# Reading a nanobody interface on MinC

Our target is MinC from Pseudomonadota, a protein that helps position the bacterial division septum. The sequence here may cover just one domain.

Target: AASGGLMLKAPLRSGKAIVHPDGDVIVLGSVASGSEIIAAGSIHVYGTLRGRASAGALGNRGARIFCRKNEAELLAVDGWYVTAEEMEGVSRGKPVQAFLDGDALRVSTLS

Starting nanobody: QVQLVESGGGLVQPGRSLRLSCAASGYISDFYLAAWYRQAPGKQRELVASIISSGITLYADSVKGRFTISRDNGKNTVYLQMNSLKPEDTAVYYCNVRRYDYWGQGTQVTVSS

The two are predicted to dock like this:
Amino acid sequence: AASGGLMLKAPLRSGKAIVHPDGDVIVLGSVASGSEIIAAGSIHVYGTLRGRASAGALGNRGARIFCRKNEAELLAVDGWYVTAEEMEGVSRGKPVQAFLDGDALRVSTLS
Amino acid sequence: QVQLVESGGGLVQPGRSLRLSCAASGYISDFYLAAWYRQAPGKQRELVASIISSGITLYADSVKGRFTISRDNGKNTVYLQMNSLKPEDTAVYYCNVRRYDYWGQGTQVTVSS
């Protein structure tokens, strides 16, 4: 069952934070610069992800982050992270997933 | 390299408090996440609390309302304030920082009457 999931039916606006310690976060919209999503489970952004997103924040190494357009300041899974600078020219502006591969966060284009 | 040194553990009676400290040789402000874990004899290491660079904290259900994680970037230290201690909190407590997987040697907390 998907009990514990949190669905936001609107964009997450600048300066706002979502902290969901019980499961996944789904955003039906974009996530503004300066905002932050922290979830114990996976994070799904059906829009442009700007701010920061941290999945698997209570130790779930199998959590993933998905977005339709990656403009994130930071993506993290279980505290392993990459910054916007590290993603420049590779995955920025593209639909992506982020996940742990060993002790490294990998960001792959969704095609 | 970052070295982490935990301190503040000890033997206390149930209901008492302890404050653990984790001193880092590198700047903890350079790390996105700092966390406390614990490991009781015969059990797997478990996450107790974490704090990210924006100051947002997360806690395991077993410690919510009793433990508080904090950090002081000026002192390059991460703290765990442990109130209303129970025998079930008996464990070696470890400090951990990311993005690199740096760990301290641990500090023993024993809660016994």

The site combines strands, carrying Val19, Glu36, Ile38, Arg52, Leu74, Trp80 and Tyr81, with loops carrying Ala57, Leu58, Asp78, Gly79 and Asp103. Numbering runs sequentially along each chain, without an antibody scheme.

The nanobody approaches mainly through its three binding loops: CDR1 near MinC's Tyr81, CDR2 over Ile38, and CDR3 beside Trp80. Each round mutates the best design so far, which we call the parent. Every structure, and every verdict on whether binding rises, falls or holds, comes from computation rather than measurement.

## Isoleucine 52 to leucine, arginine 99 to asparagine, aspartate 101 to asparagine

Together, these mutations are predicted to be advantageous, and all are carried forward. In CDR3, Asp101 sat near MinC's equally negative Asp103; neutral Asn101 hydrogen-bonds to it instead. Asn99 trades a salt bridge with MinC's Glu86 for a hydrogen bond to the Tyr81 backbone. In CDR2, Leu52 keeps the target's Ile38 but loses Glu36. Relieving repulsion plausibly helps, though we cannot divide the credit.

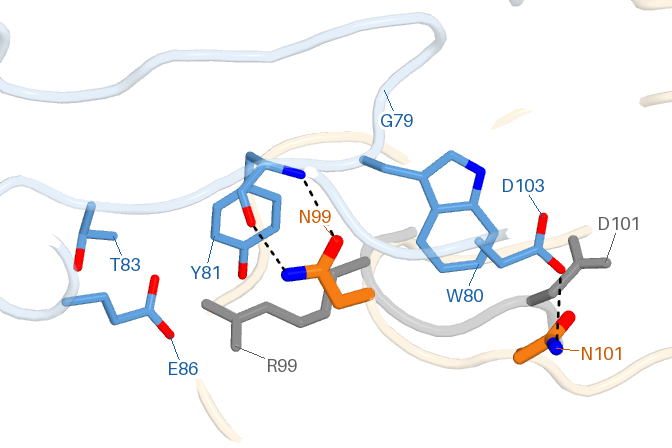
Arginine 99 and aspartate 101 to asparagine near MinC's Tyr81, Glu86 and Asp103, with old side chains gray, new ones orange and target residues blue. Only one of the repeated predictions is pictured each time, with dashes for its possible hydrogen bonds; only those that persist from model to model count as bonds in the text.

## Alanine 34 to valine, leucine 52 to phenylalanine

Predicted affinity is higher, and this pair gives us our new parent. Position 34, in CDR1, makes no steady target contact before or after. Phe52 rests against MinC's Ile38 as leucine did, perhaps covering it better. Nearby, the nanobody's Tyr32 gains contact with the target's Arg52, while Ser53 and Asn101 lose hydrogen bonds.

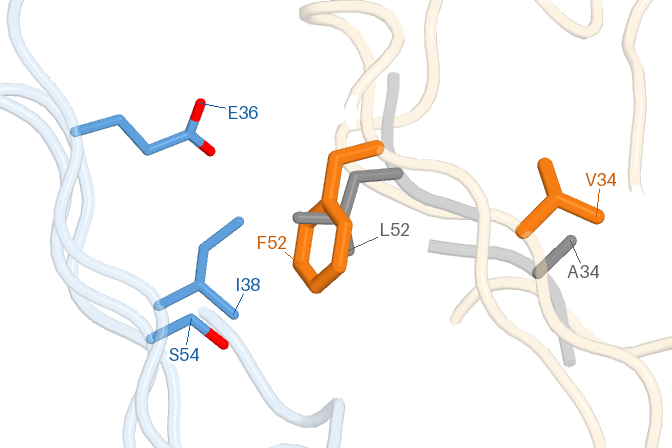
Leucine 52 to phenylalanine and alanine 34 to valine, with MinC's Glu36, Ile38 and Ser54.

## Phenylalanine 52 to isoleucine, serine 53 to threonine

This variant is predicted to bind more weakly, so the parent stays. Where the ring lay against MinC's Ile38, isoleucine only grazes Ile38 and Glu36. Its CDR2 neighbor, position 53, has no lasting contact either way, which makes the lost packing our likelier explanation.

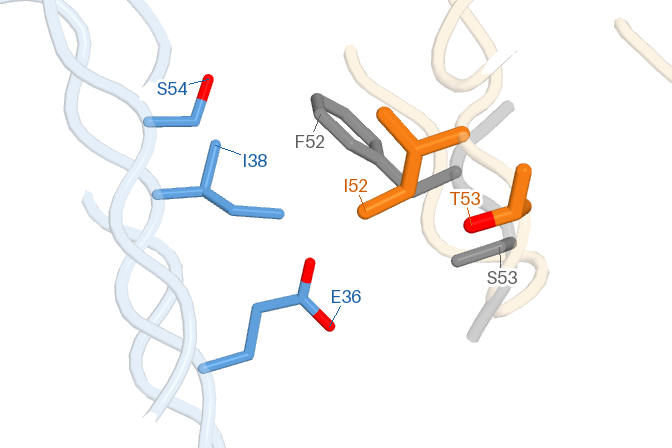
Phenylalanine 52 to isoleucine and serine 53 to threonine, near MinC's Glu36 and Ile38.

## Phenylalanine 52 to isoleucine, isoleucine 56 to glycine, asparagine 101 to glutamate

We expect these mutations to reduce affinity sharply. Ile52 still meets MinC's Ile38, but glycine, having no side chain, gives up the CDR2 contacts that Ile56 made with Val19 and Ile38. Glu101 returns negative charge to the neighborhood of the target's Asp103. Both could contribute.

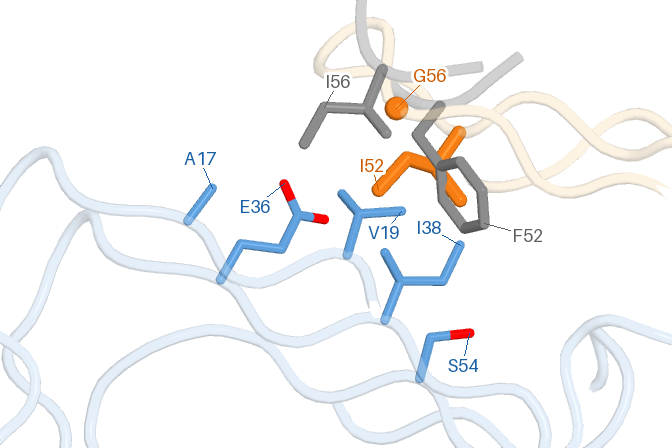
Phenylalanine 52 to isoleucine and isoleucine 56 to glycine, with MinC's Val19, Glu36 and Ile38.

## Phenylalanine 31 to leucine, leucine 58 to arginine, asparagine 101 to arginine

The combination is predicted to be severely damaging. In CDR2, the nanobody's Leu58 nestled against MinC's Ala57 and Leu58; arginine exchanges Ala57 for Pro21 and brings charge to a nonpolar patch. Arg101 forms no steady contact, even with the target's Asp103. In CDR1, position 31 brushes MinC's Tyr81 as before.

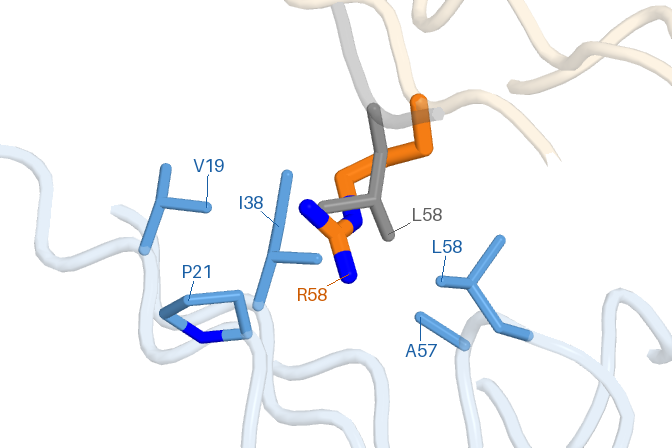
Leucine 58 to arginine, among MinC's Pro21, Ala57 and Leu58.

## Leucine 58 to serine

Predicted affinity is far lower, and here a single mutation is responsible. Small, polar serine scarcely reaches MinC's Ala57 and Leu58, and the nanobody's Tyr32 also loses the target's Ser54. We infer that this patch needs a substantial hydrophobic partner.

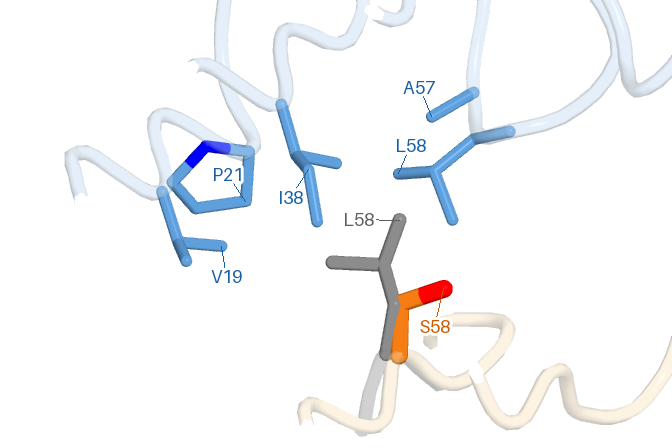
Leucine 58 to serine, facing MinC's Ile38, Ala57 and Leu58.

## Tyrosine 59 to phenylalanine, asparagine 101 to isoleucine

These mutations are predicted to be tolerated, with no clear gain, so we keep the parent. CDR2 position 59 skims MinC's Leu58 with or without its hydroxyl. Ile101 drops asparagine's faint contact with the target's Asp103, suggesting that this contact contributes little.

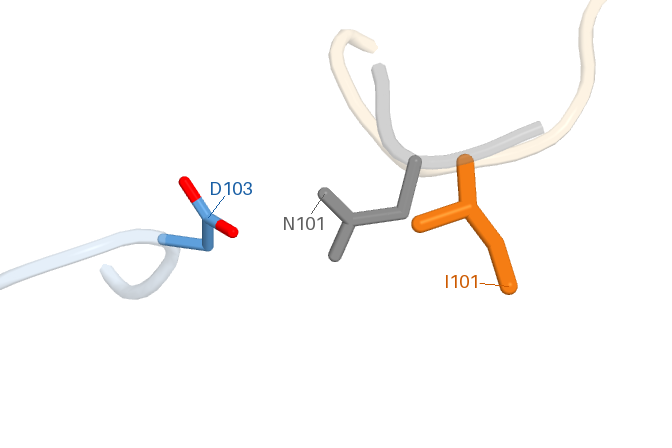
Asparagine 101 to isoleucine, beside MinC's Asp103.

## Leucine 58 to asparagine, tyrosine 59 to isoleucine, tyrosine 100 to isoleucine

Now the nanobody is predicted to bind much more weakly. Asn58 still touches MinC's Leu58 and hydrogen-bonds to the Ala57 backbone, but that bond apparently cannot replace leucine's nonpolar packing. Position 59 remains marginal, and CDR3 position 100 has no steady target contact, although either could affect loop shape.

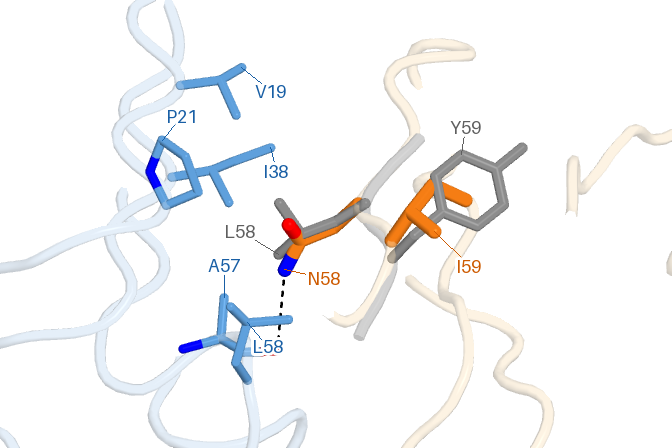
Leucine 58 to asparagine and tyrosine 59 to isoleucine, near MinC's Ala57 and Leu58.

## Serine 53 to threonine

Predicted affinity is essentially unchanged, and the parent stands. Threonine hydrogen-bonds to MinC's Arg52, where the parent's serine had no steady contact. An extra hydrogen bond need not pay, perhaps because it replaces bonds to water.

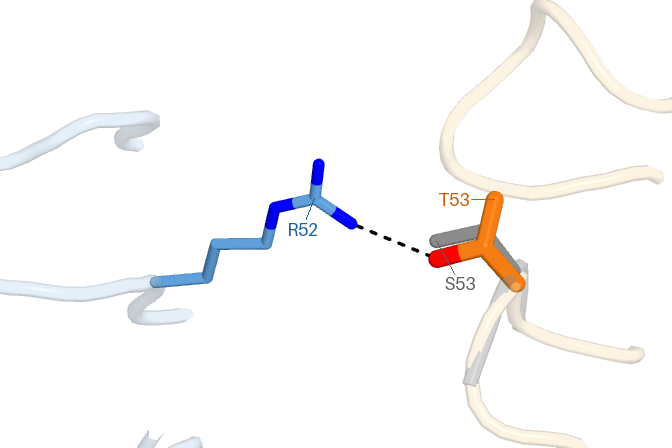
Serine 53 to threonine, beside MinC's Arg52.

## Phenylalanine 52 to isoleucine

On its own, this mutation is expected to reduce affinity. Isoleucine keeps contact with MinC's Ile38, and the nanobody's Ser53 regains its hydrogen bond. However, the nanobody's Tyr32 loses the target's Arg52, and the two Leu58 residues separate. The ring may help seat the surrounding loops.

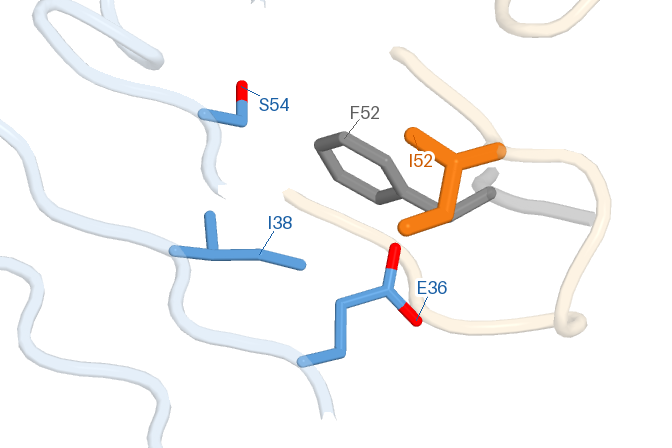
Phenylalanine 52 to isoleucine, with MinC's Glu36, Ile38 and Ser54.

## Phenylalanine 52 to serine

The model predicts weaker binding. Serine makes only glancing contact with MinC's Glu36 and Ile38, though the nanobody's Ile56 now reaches Glu36. Both serine and isoleucine fall short of phenylalanine, so size or shape probably matters beyond hydrophobicity.

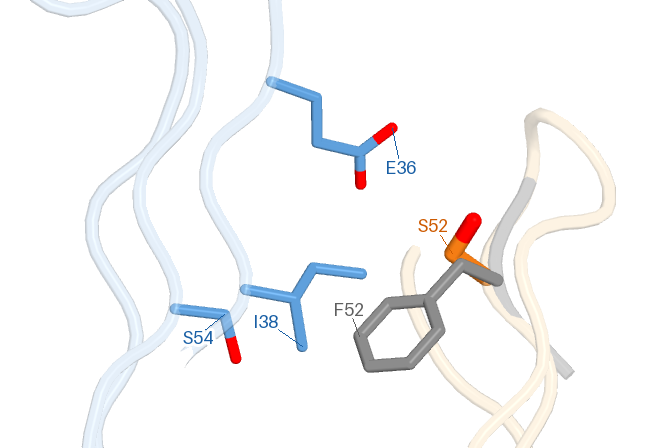
Phenylalanine 52 to serine, facing MinC's Glu36 and Ile38.

## Isoleucine 56 to glycine, leucine 58 to histidine

This pair is predicted to be highly damaging. No reliable bound arrangement emerges, so we cannot describe new contacts. We can only note that it removes two aliphatic side chains that covered MinC's Val19, Ile38, Ala57 and Leu58.

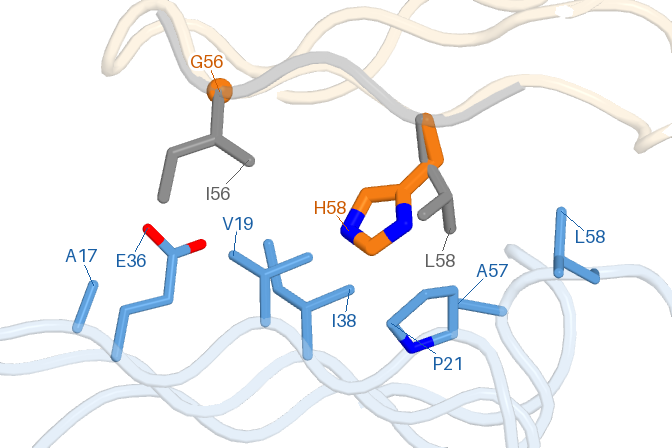
Isoleucine 56 to glycine and leucine 58 to histidine, laid onto the parent's pose near MinC's Val19, Ile38, Ala57 and Leu58.

## Tyrosine 32 to serine, phenylalanine 52 to tyrosine, tyrosine 100 to phenylalanine

Predicted affinity is lower. In CDR1, Tyr32 hydrogen-bonded to MinC's Glu36 and lay against Arg52, Ser54, Leu74 and Tyr81; serine retains only a trace of contact with Tyr81. The nanobody's Phe31 picks up Arg52 and Leu74, perhaps cushioning the loss. Tyr52 keeps the target's Ile38, and Phe100 grazes Trp80.

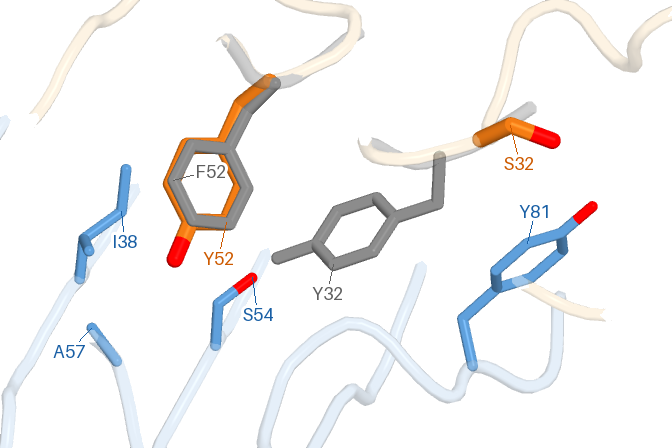
Tyrosine 32 to serine and phenylalanine 52 to tyrosine near MinC's Ile38, Ser54 and Tyr81, with the parent laid onto the new pose.

## Phenylalanine 52 to isoleucine, asparagine 99 to arginine, aspartate in place of asparagine 101

Restoring these starting residues is expected to reduce affinity greatly. Ile52 keeps MinC's Ile38, and Arg99 recovers its salt bridge with Glu86, but Asp101 again confronts the target's Asp103. The drop exceeds that from Ile52 alone, which implicates the CDR3 pair, possibly through repulsion.

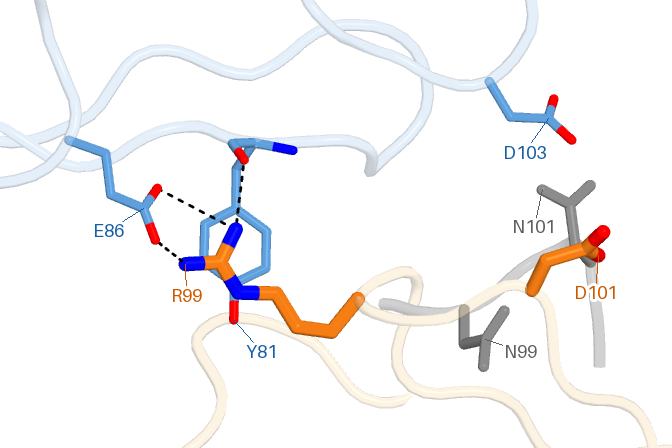
Asparagine 99 to arginine and asparagine 101 to aspartate, with MinC's Tyr81, Glu86 and Asp103.

## Tyrosine 32 to glutamate, valine 97 to lysine

Here the prediction is much weaker binding. Glu32 still meets MinC's Leu74 and Tyr81, but loses Arg52, Ser54 and the hydrogen bond to Glu36, whose charge it shares. In CDR3, position 97 shifts from brushing the target's Gly79 to brushing Tyr81. Either new charge could be costly.

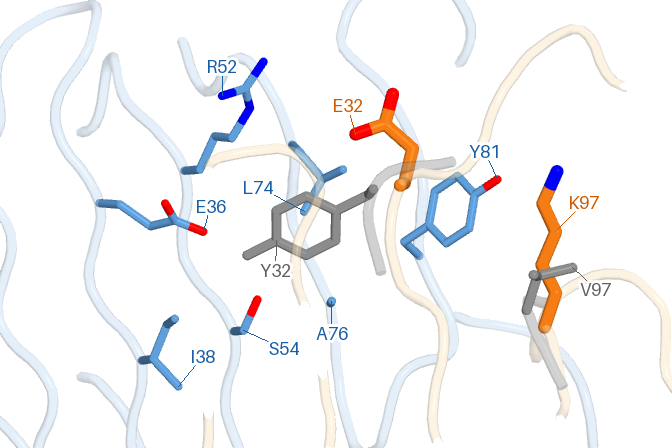
Tyrosine 32 to glutamate and valine 97 to lysine, near MinC's Glu36, Arg52, Leu74 and Tyr81.

## Phenylalanine 31 to isoleucine

This mutation is expected to enhance affinity, and we carry it forward. Both side chains make only light contact with MinC's Tyr81 from CDR1, so the contacts do not explain the gain.

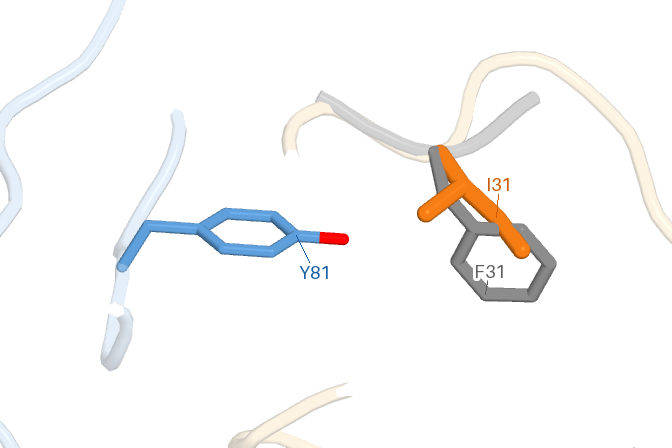
Phenylalanine 31 to isoleucine, beside MinC's Tyr81.

## What MinC wants from a binder

That last variant is our best overall. It differs from the start at Ile31, Val34, Phe52, Asn99 and Asn101, has a confidently modelled interface, and is predicted to bind far more tightly.

Final nanobody: QVQLVESGGGLVQPGRSLRLSCAASGYISDIYLVAWYRQAPGKQRELVASIFSSGITLYADSVKGRFTISRDNGKNTVYLQMNSLKPEDTAVYYCNVRNYNYWGQGTQVTVSS

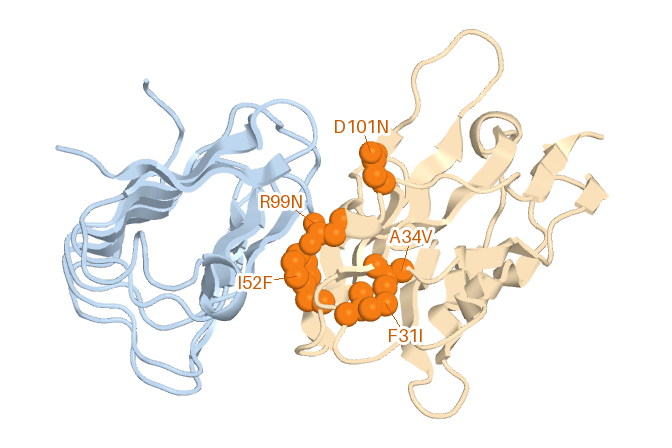
The final complex, with MinC pale blue, the nanobody pale orange and side chains that differ from the start as orange spheres.

The predictions favor hydrophobic coverage from CDR2: phenylalanine at 52, isoleucine at 56 and leucine at 58, spanning MinC's Val19, Ile38, Ala57 and Leu58. The evidence is clearest at 52 and 58, since 56 never changes alone. In CDR1, they favor isoleucine at 31 and tyrosine at 32, whose ring offers broad packing and whose hydroxyl suits the target's Glu36.

In CDR3, they favor the neutral asparagine pair at 99 and 101, although isoleucine appears tolerated at 101. The nanobody's Arg98 forms a salt bridge with MinC's Asp78, and its Ser54 hydrogen-bonds to Glu36, but neither is tested by mutation.

Finally, the predictions argue against shrinking the hydrophobic side chains, putting polar or charged groups at 58, and placing an acid opposite MinC's Asp103. Against this target, an added hydrogen bond appears to be a poor substitute for nonpolar packing.